Interviewer: What surface of the target does the binder cover?

Designer: A patch of strands, flanked by a helix and loops, on a transposase IS200-like domain-containing protein from the Parcubacteria group. All structures and binding outcomes here are computed predictions, not laboratory measurements.

Interviewer: The target sequence is MYPQLKNRKKILWQKHDYSSCGFYFVTICIQNMECVFGDVKNGKMILNVYGEIVKKCWINIPRHFKHVQLDEFVVMPNHIHGIINMQRDVGNADLRSLRTNDRTKMKLPKIIHGFKSSVTRIVRQTHNDYTFAWQRSFYDHIIRNDADLQRIRKYIKNNPKNTA

The starting nanobody is QVQLQESGGGLVQAGGSLRLSCTASGRTGALLVSGWFRQAPGKEREFVATVSKILGSTDYADSVKGRFTISRDNAKNTVYLQMNSLKPEDTAVYYCAASFRLSARRLGEFQYWGQGTQVTVSS

Predicted complex (target, then binder):
């Protein structure tokens, strides 16, 4: 095993210093893991009206943020999994890429916070539900290779079947 | 809402083996990393091992590498720690932990913890 800070995190950071570019697996959870988006029945996720709001807001992410592509996505009763492909801005690559990486390093949180805010606003406005609350923050993981991407895609597609 | 229940601790002679189990119950669907930490008297809680549900990758503290093996039975929501070639230095309370992260190693990355199980290795 590698020494402390020379271990996997340092190697990953150095080898993939595109911290804002690439495929990110995200998990976004409801406060206290309350089941508010619907139910799983016979291995299938049946969305309720809140689940439909979440789905619409997720699909609309690229309308609000340029250079973002959506990959696999699932709404579960108390959480969401998704893959977001964050693409590099067009321009002079070498110097501008380093500066873009610094700013784009913050882009994923802005995307997720914007998404969470949109869902919360619509729930409050259309259903007068002020008890709806997300967990603070979210969980993310940069996907390092195609094999892991395929495993994560498969997990997302099969998630409703696996929660029984 | 999520409960982690450890079992398999006990007293064993140096050189012996034990297998710890940890079963997760409740709303576990978003938990993606299972792990073990340990705390000896007077010491800080320290990392032992983790396994990623999706990626299958494992990670071990240097002090246990080659002697301990972590594995997971996804159908049973159970994680195991096989501890071989036990040493008196392995004496500690062992804690099961679970994380929403796809990869985790540090204490603050784990959201749920078990009550702990005592492992005592006599010389």
């Amino acid at each position: 095993m590698y020494p402390q800070l020379k271990n996997r995190k340092k190697i990953l950071w150095q080898k993939h210093d595109y911290s804002s570019c690439g495929f990110y697996f995200v998990t976004i959870c409801i406060q206290n893991m309350e089941c508010v988006f619907g139910d799983v029945k016979n291995g299938k996720m049946i969305l309720n009206v809140y689940g439909e709001i979440v789905k619409k807001c997720w699909i609309n992410i690229p309308r609000h943020f340029k250079h973002v592509q959506l990959d696999e996505f699932v709404v579960m009763p108390n959480h969401i999994h998704g893959i977001i492909n964050m693409q590099r801005d067009v321009g002079n690559a070498d110097l501008r890429s380093l500066r873009t990486n610094d700013r784009t390093k913050m882009k994923l949180p802005k995307i997720i916070h914007g998404f969470k805010s949109s869902v919360t606003r619509i729930v409050r406005q259309t259903h007068n539900d002020y008890t709806f609350a997300w967990q603070r923050s979210f969980y993310d993981h940069i996907i390092r290779n195609d094999a892991d991407l395929q495993r994560i895609r498969k997990y997302i597609k099969n998630n409703p079947k696996n929660t029984a | 809402q999520v409960q982690l229940q450890e079992s398999g601790g006990g007293l064993v002679q140096a050189g012996g083996s034990l297998r710890l189990s940890c079963t997760a119950s409740g709303r576990t669907g978003a938990l993606l990393v299972s792990g073990w930490f340990r705390q000896a008297p007077g010491k800080e809680r320290e990392f032992v091992a983790t396994v990623s549900k999706i990626l299958g990758s494992t990670d071990y503290a240097d002090s246990v590498k080659g002697r301990f093996t972590i594995s997971r039975d996804n159908a049973k929501n159970t994680v195991y720690l096989q501890m071989n070639s036990l040493k008196p230095e392995d004496t500690a309370v062992y804690y099961c932990a679970a994380s929403f992260r796809l990869s985790a190693r540090r204490l603050g990355e784990f959201q749920y913890w078990g009550q702990g199980t005592q492992v005592t290795v006599s010389s």

Numbering runs sequentially along each chain, without an antibody scheme. The first round makes F100Y and Q111N in the binder's CDR3. F100 rests against the target's C29, M33 and Y139, while Q111 only grazes Y139. Do these swaps cost any predicted binding?

Designer: No cost; it holds about level, and the starting design remains the reference, our best so far. N111 hydrogen-bonds to Y139, but the pose shifts, Y100 loses C29, and the binder's I54 leaves the target's F25. Gains and losses may cancel.

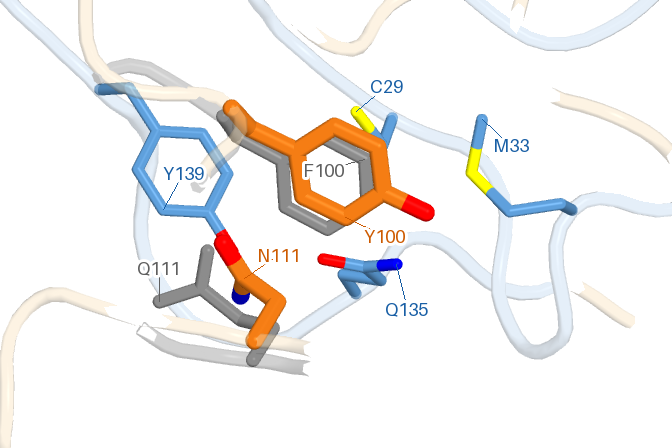
F100Y and Q111N near the target's C29, M33 and Y139, with old side chains gray, new ones orange and target residues blue. Each close-up shows one of several predicted models, with close polar atoms joined by dashes; only those that persist from model to model count as bonds in the text.

Interviewer: In CDR1, G29 makes a backbone hydrogen bond to the target's Y155, and L32 lies against F25 and Y155. Tighter or looser predicted binding after G29N and L32I?

Designer: Much looser. N29 keeps the bond and adds contact with the target's H79, but I32 loses Y155. Isoleucine branches closer to the backbone and may fit this aromatic pair poorly.

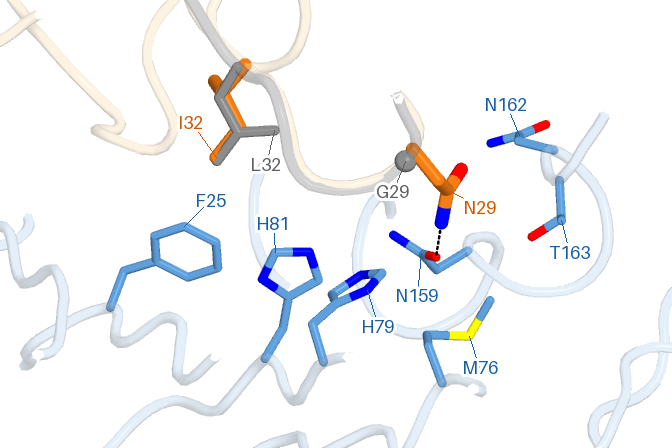
G29N and L32I with the target's F25, H79 and N159.

Interviewer: Also in CDR1, R27 forms a salt bridge with the target's E34 and bonds to the M33 backbone. Is the binder improved by R27I with L32H, again replacing the leucine beside F25 and Y155?

Designer: It appears not; predicted binding worsens. H32 keeps both aromatic partners, but I27 merely brushes the target's C35 and N78. The pose shifts, and the binder's G29 gains a backbone bond to H81. Losing arginine's polar anchors plausibly contributes.

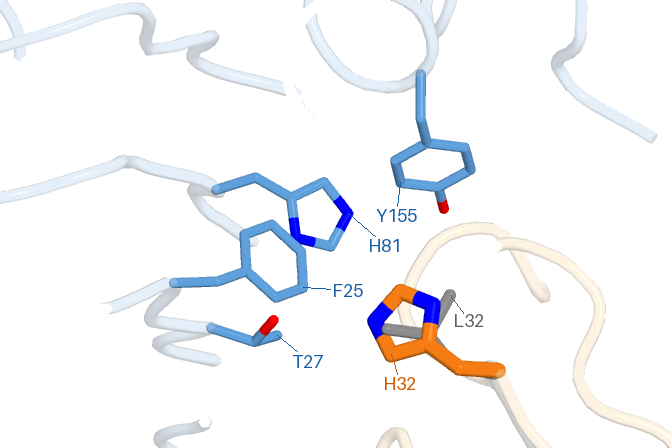
L32H among the target's F25, T27, H81 and Y155.

Interviewer: L32F changes that same leucine, and Y112W replaces a CDR3 tyrosine that scarcely reaches the target's M33. How should this variant rank in predicted binding?

Designer: Far below the reference. No reliable pose emerges, so contacts cannot explain it. Both swaps add bulk, making crowding a possibility.

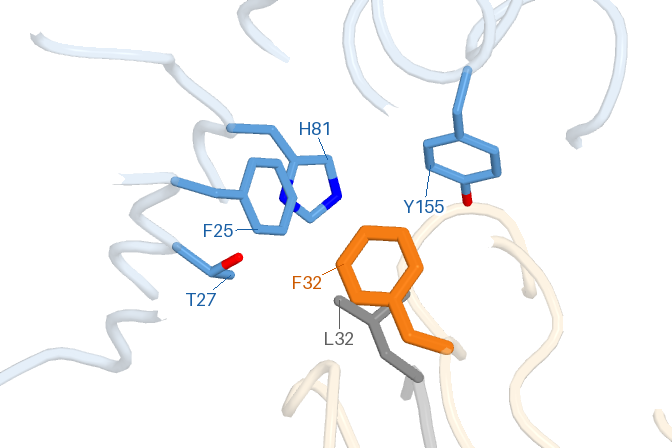
L32F beside the target's F25 and Y155.

Interviewer: L55 in CDR2 meets the target's helix at D148 and I152, and L102 in CDR3 touches strand residue H141. Were the binder to carry L55V and L102T, how would it fare?

Designer: Likely far worse than the reference, and the model cannot place it confidently. Both replacements are shorter and may fail to reach the surfaces the leucines cover.

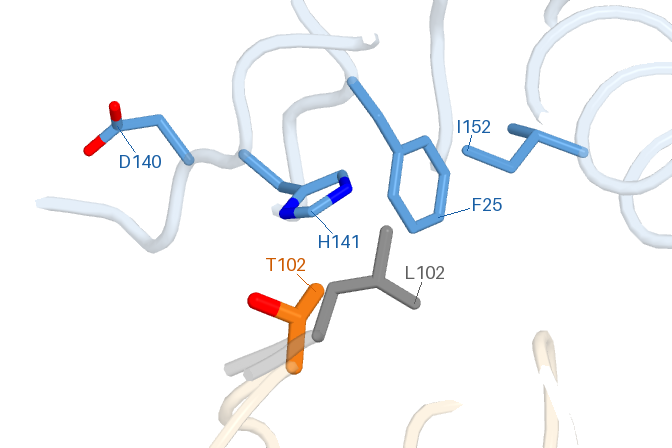
L102T near the target's F25, H141 and I152.

Interviewer: G29Q replaces the glycine bonded to the target's Y155, and Q111N the glutamine at the edge of Y139. Does that cost any predicted binding?

Designer: No, it gains, and this becomes the reference. Q29 retains the backbone bond and reaches the target's loop residue T163, while N111 hydrogen-bonds to Y139. Polar side chains seem to extend the interface without disturbing its hydrophobic center, though I can't divide the credit.

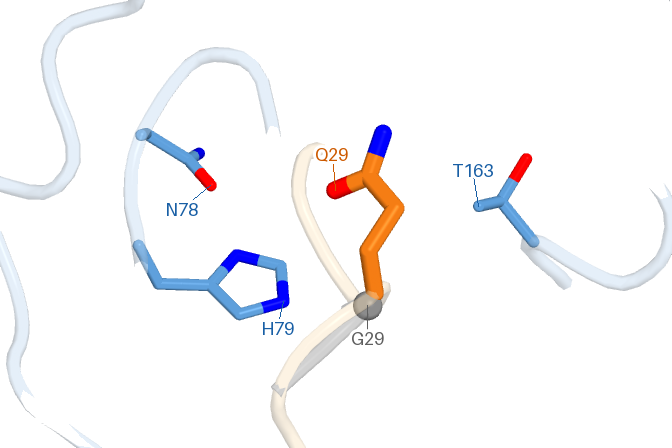
G29Q with the target's N78, H79 and T163.

Interviewer: L32 still sits against the target's F25 and Y155, and I54 in CDR2 against R151, I152 and Y155. Tighter or looser in the prediction after L32Y and I54A?

Designer: Far looser, with no dependable pose. Tyrosine might crowd one site while alanine leaves a gap beside the helix, but that is inference from size alone.

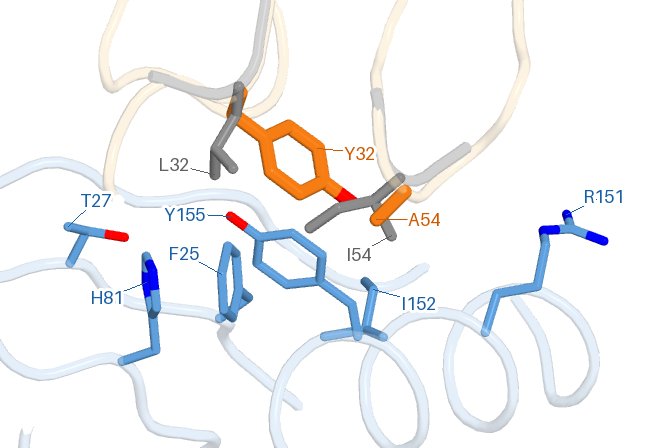
L32Y and I54A around the target's F25, R151, I152 and Y155.

Interviewer: The binder's V33, in CDR1, has no steady target contact, and F100 covers the target's C29, M33 and Y139. Is the design improved by V33S and F100Y?

Designer: It appears so; predicted binding improves, and both swaps join the reference. Y100 has the same partners and S33 still has none, so contacts don't explain the gain. Serine might influence how the loop sits.

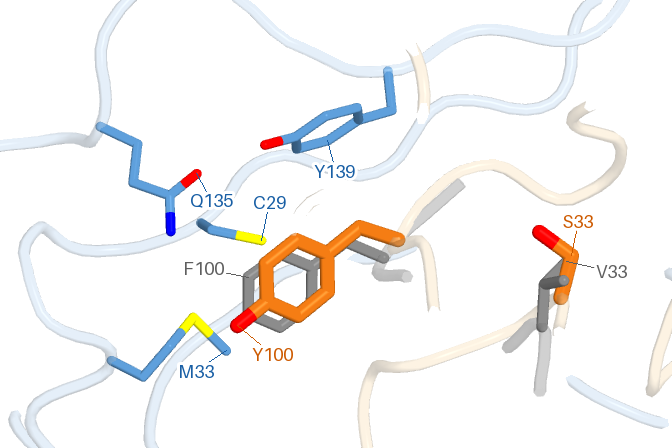
F100Y and V33S, with the target's C29, M33, Q135 and Y139.

Interviewer: Y100 now occupies that site, and L102 touches the target's F25, H141 and I152. Where should Y100R with L102A rank in predicted binding?

Designer: Far below the reference. R100 hydrogen-bonds to the target's Q135 and Y139 but loses C29, and A102 loses I152. Amid other rearrangements, the binder's R27 gives up its bond to the M33 backbone. New polar bonds apparently cannot repay the lost packing.

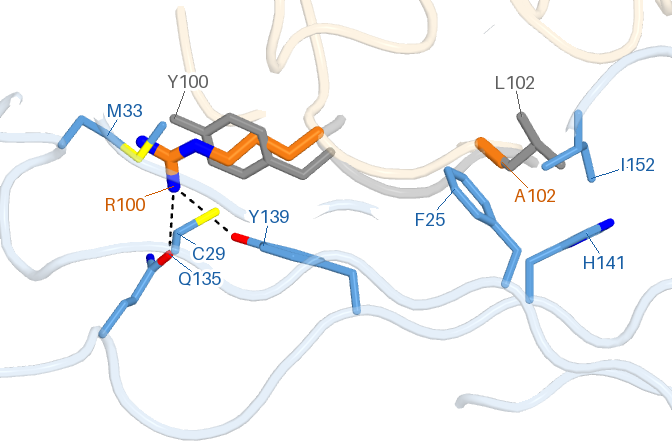
Y100R and L102A with the target's C29, Q135, Y139 and I152.

Interviewer: Y100 lies on the target's C29, M33 and Y139, and N111 bonds to Y139. With the reversions Y100F and N111Q, how would predicted binding fare?

Designer: Likely on par, so the reference keeps Y100 and N111. F100 has the same partners, and Q111 leans on Y139 without the hydrogen bond. As in the first round, this pair matters little, hinting that the binder's Q29 and S33 underlie the earlier gains.

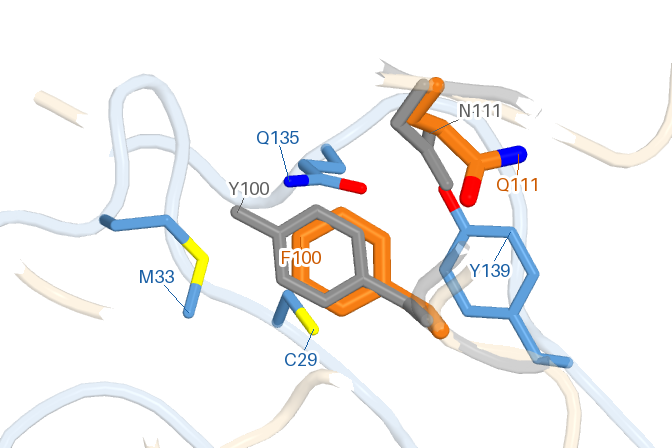
Y100F and N111Q near the target's C29, M33 and Y139.

Interviewer: R101 in CDR3 rests on the target's Y139 and holds D140 through a salt bridge and a bond to its backbone. Does R101H cost predicted binding when paired with L32W, beside F25 and Y155?

Designer: Yes, a great deal, and the pose becomes uncertain. Tryptophan may be too large, while histidine is shorter than arginine and mostly uncharged. Either could be responsible.

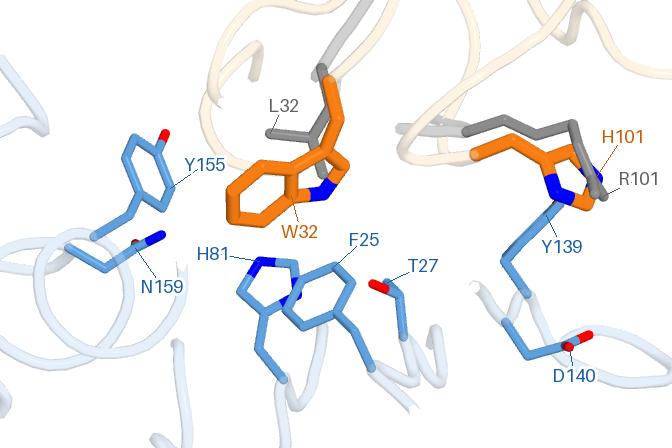
L32W and R101H with the target's F25, Y139, D140 and Y155.

Interviewer: Back to Y100, on the target's C29, M33 and Y139, and N111, bonded to Y139. Tighter or looser predicted binding after Y100R and N111H?

Designer: Much looser. H111 both bonds to and lies against Y139. R100 again bonds to Q135 and Y139 at the expense of C29, and the binder's R27 again loses the M33 backbone. That repetition suggests arginine suits this largely nonpolar site poorly.

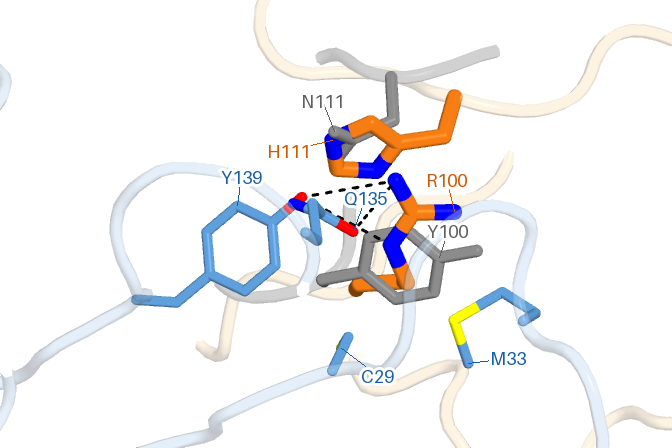
Y100R and N111H beside the target's C29, M33, Q135 and Y139.

Interviewer: Is the binder improved by Y100W, at that same site, with R101H, replacing the arginine on the target's Y139 and D140?

Designer: It appears not; predicted binding falls sharply. W100 keeps all the tyrosine's partners, whereas H101 retains Y139 but loses its links to D140. The missing charge pairing is the visible suspect, although tryptophan's bulk could also matter.

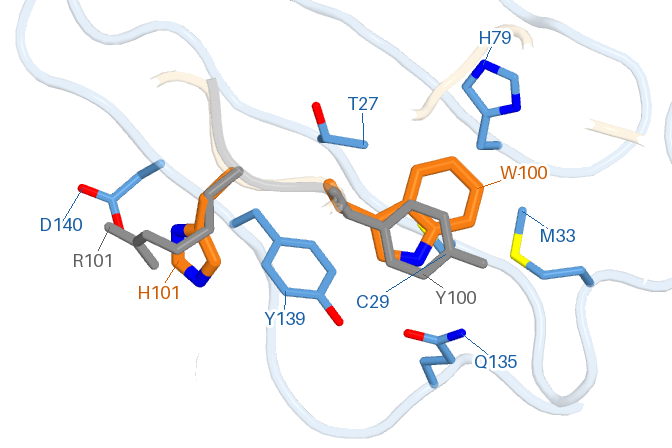
Y100W and R101H with the target's C29, M33, Y139 and D140.

Interviewer: A30 in CDR1 touches the target's H79, near L32 on F25 and Y155. How should A30I with L32E rank in the prediction?

Designer: Far below the reference. I30 additionally reaches the target's C29 and M33, while the binder's Y100 loses M33, perhaps through competition for space. E32 hydrogen-bonds to Y155 but abandons F25. Burying a charge beside aromatic rings is probably costly.

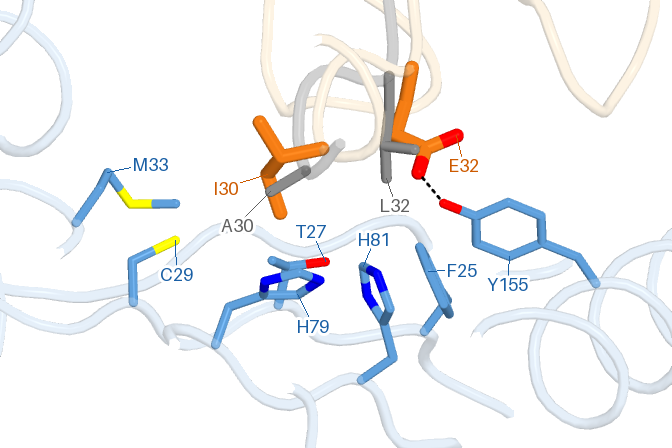
A30I and L32E among the target's F25, C29, M33, H79 and Y155.

Interviewer: In the current reference, the binder's Q29 only skims the target's H79 and Y155, and S52 in CDR2 has no lasting contact. Were it to carry Q29K and S52D, how would predicted binding fare?

Designer: Likely better, and both swaps carry forward. K29 lies against the target's M76 and N159 and bonds to the backbones of N159 and N162. Lysine's long chain and terminal amine seem suited to this loop. D52 makes no steady contact, but neighboring K53 gains a bond to the target's A164 backbone, I54 picks up F25, and L55 takes over R151 from I54. Aspartate may therefore help indirectly.

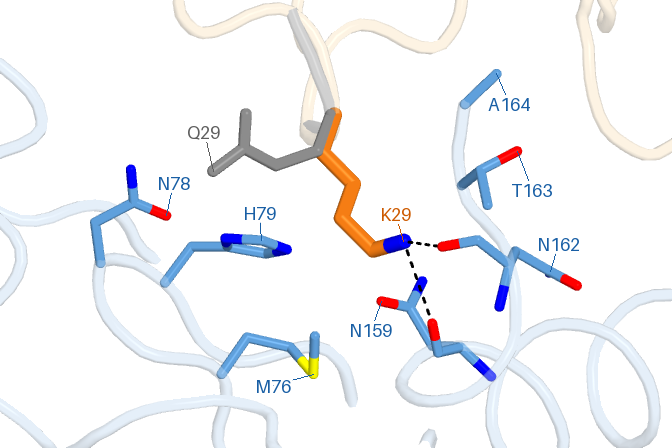
Q29K with the target's M76, N159 and N162.

Interviewer: R101 holds the target's Y139 and D140, and L102 touches F25, H141 and I152. Do R101I and L102H cost any predicted binding?

Designer: Yes, the loss is large. The binder adopts a different pose, with I101 against the target's T27, C29 and Y139 but detached from D140, and H102 missing I152. Removing both a salt bridge and a hydrophobic contact probably unseats CDR3.

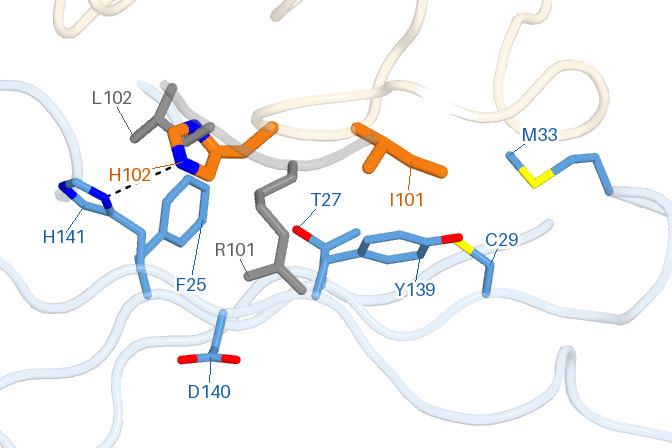
L102H and R101I with the target's F25, Y139, D140 and H141.

Interviewer: Which design comes out best overall?

Designer: The one carrying G29K, V33S, S52D, F100Y and Q111N. Its predicted binding is far better than the start's, with a confidently modelled interface. Its sequence is QVQLQESGGGLVQAGGSLRLSCTASGRTKALLSSGWFRQAPGKEREFVATVDKILGSTDYADSVKGRFTISRDNAKNTVYLQMNSLKPEDTAVYYCAASYRLSARRLGEFNYWGQGTQVTVSS

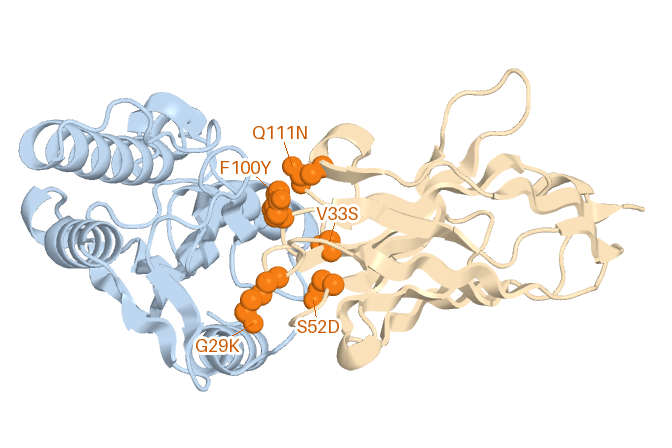
The final complex, with the target pale blue, the binder pale orange and side chains that differ from the start as orange spheres.

Interviewer: What does this target want from a binder?

Designer: The predictions favor a hydrophobic center: the binder's L32, I54, L55 and L102 covering the target's F25, I152 and Y155, with phenylalanine or tyrosine at 100 over the target's C29, M33 and Y139. Around it, they favor the binder's R27 and R101 pairing with E34 and D140, and a lysine at 29 reaching the loop backbone. The best design also keeps a small A30 and carries S33 and D52, whose roles are unclear, while 111 accepts asparagine or glutamine.

Every round that replaces binder L32, shortens the central aliphatic side chains, removes either arginine or puts arginine at 100 lowers predicted binding. Because swaps come in pairs, individual blame remains uncertain, but the predictions favor preserving that center and adding polar contacts at its rim.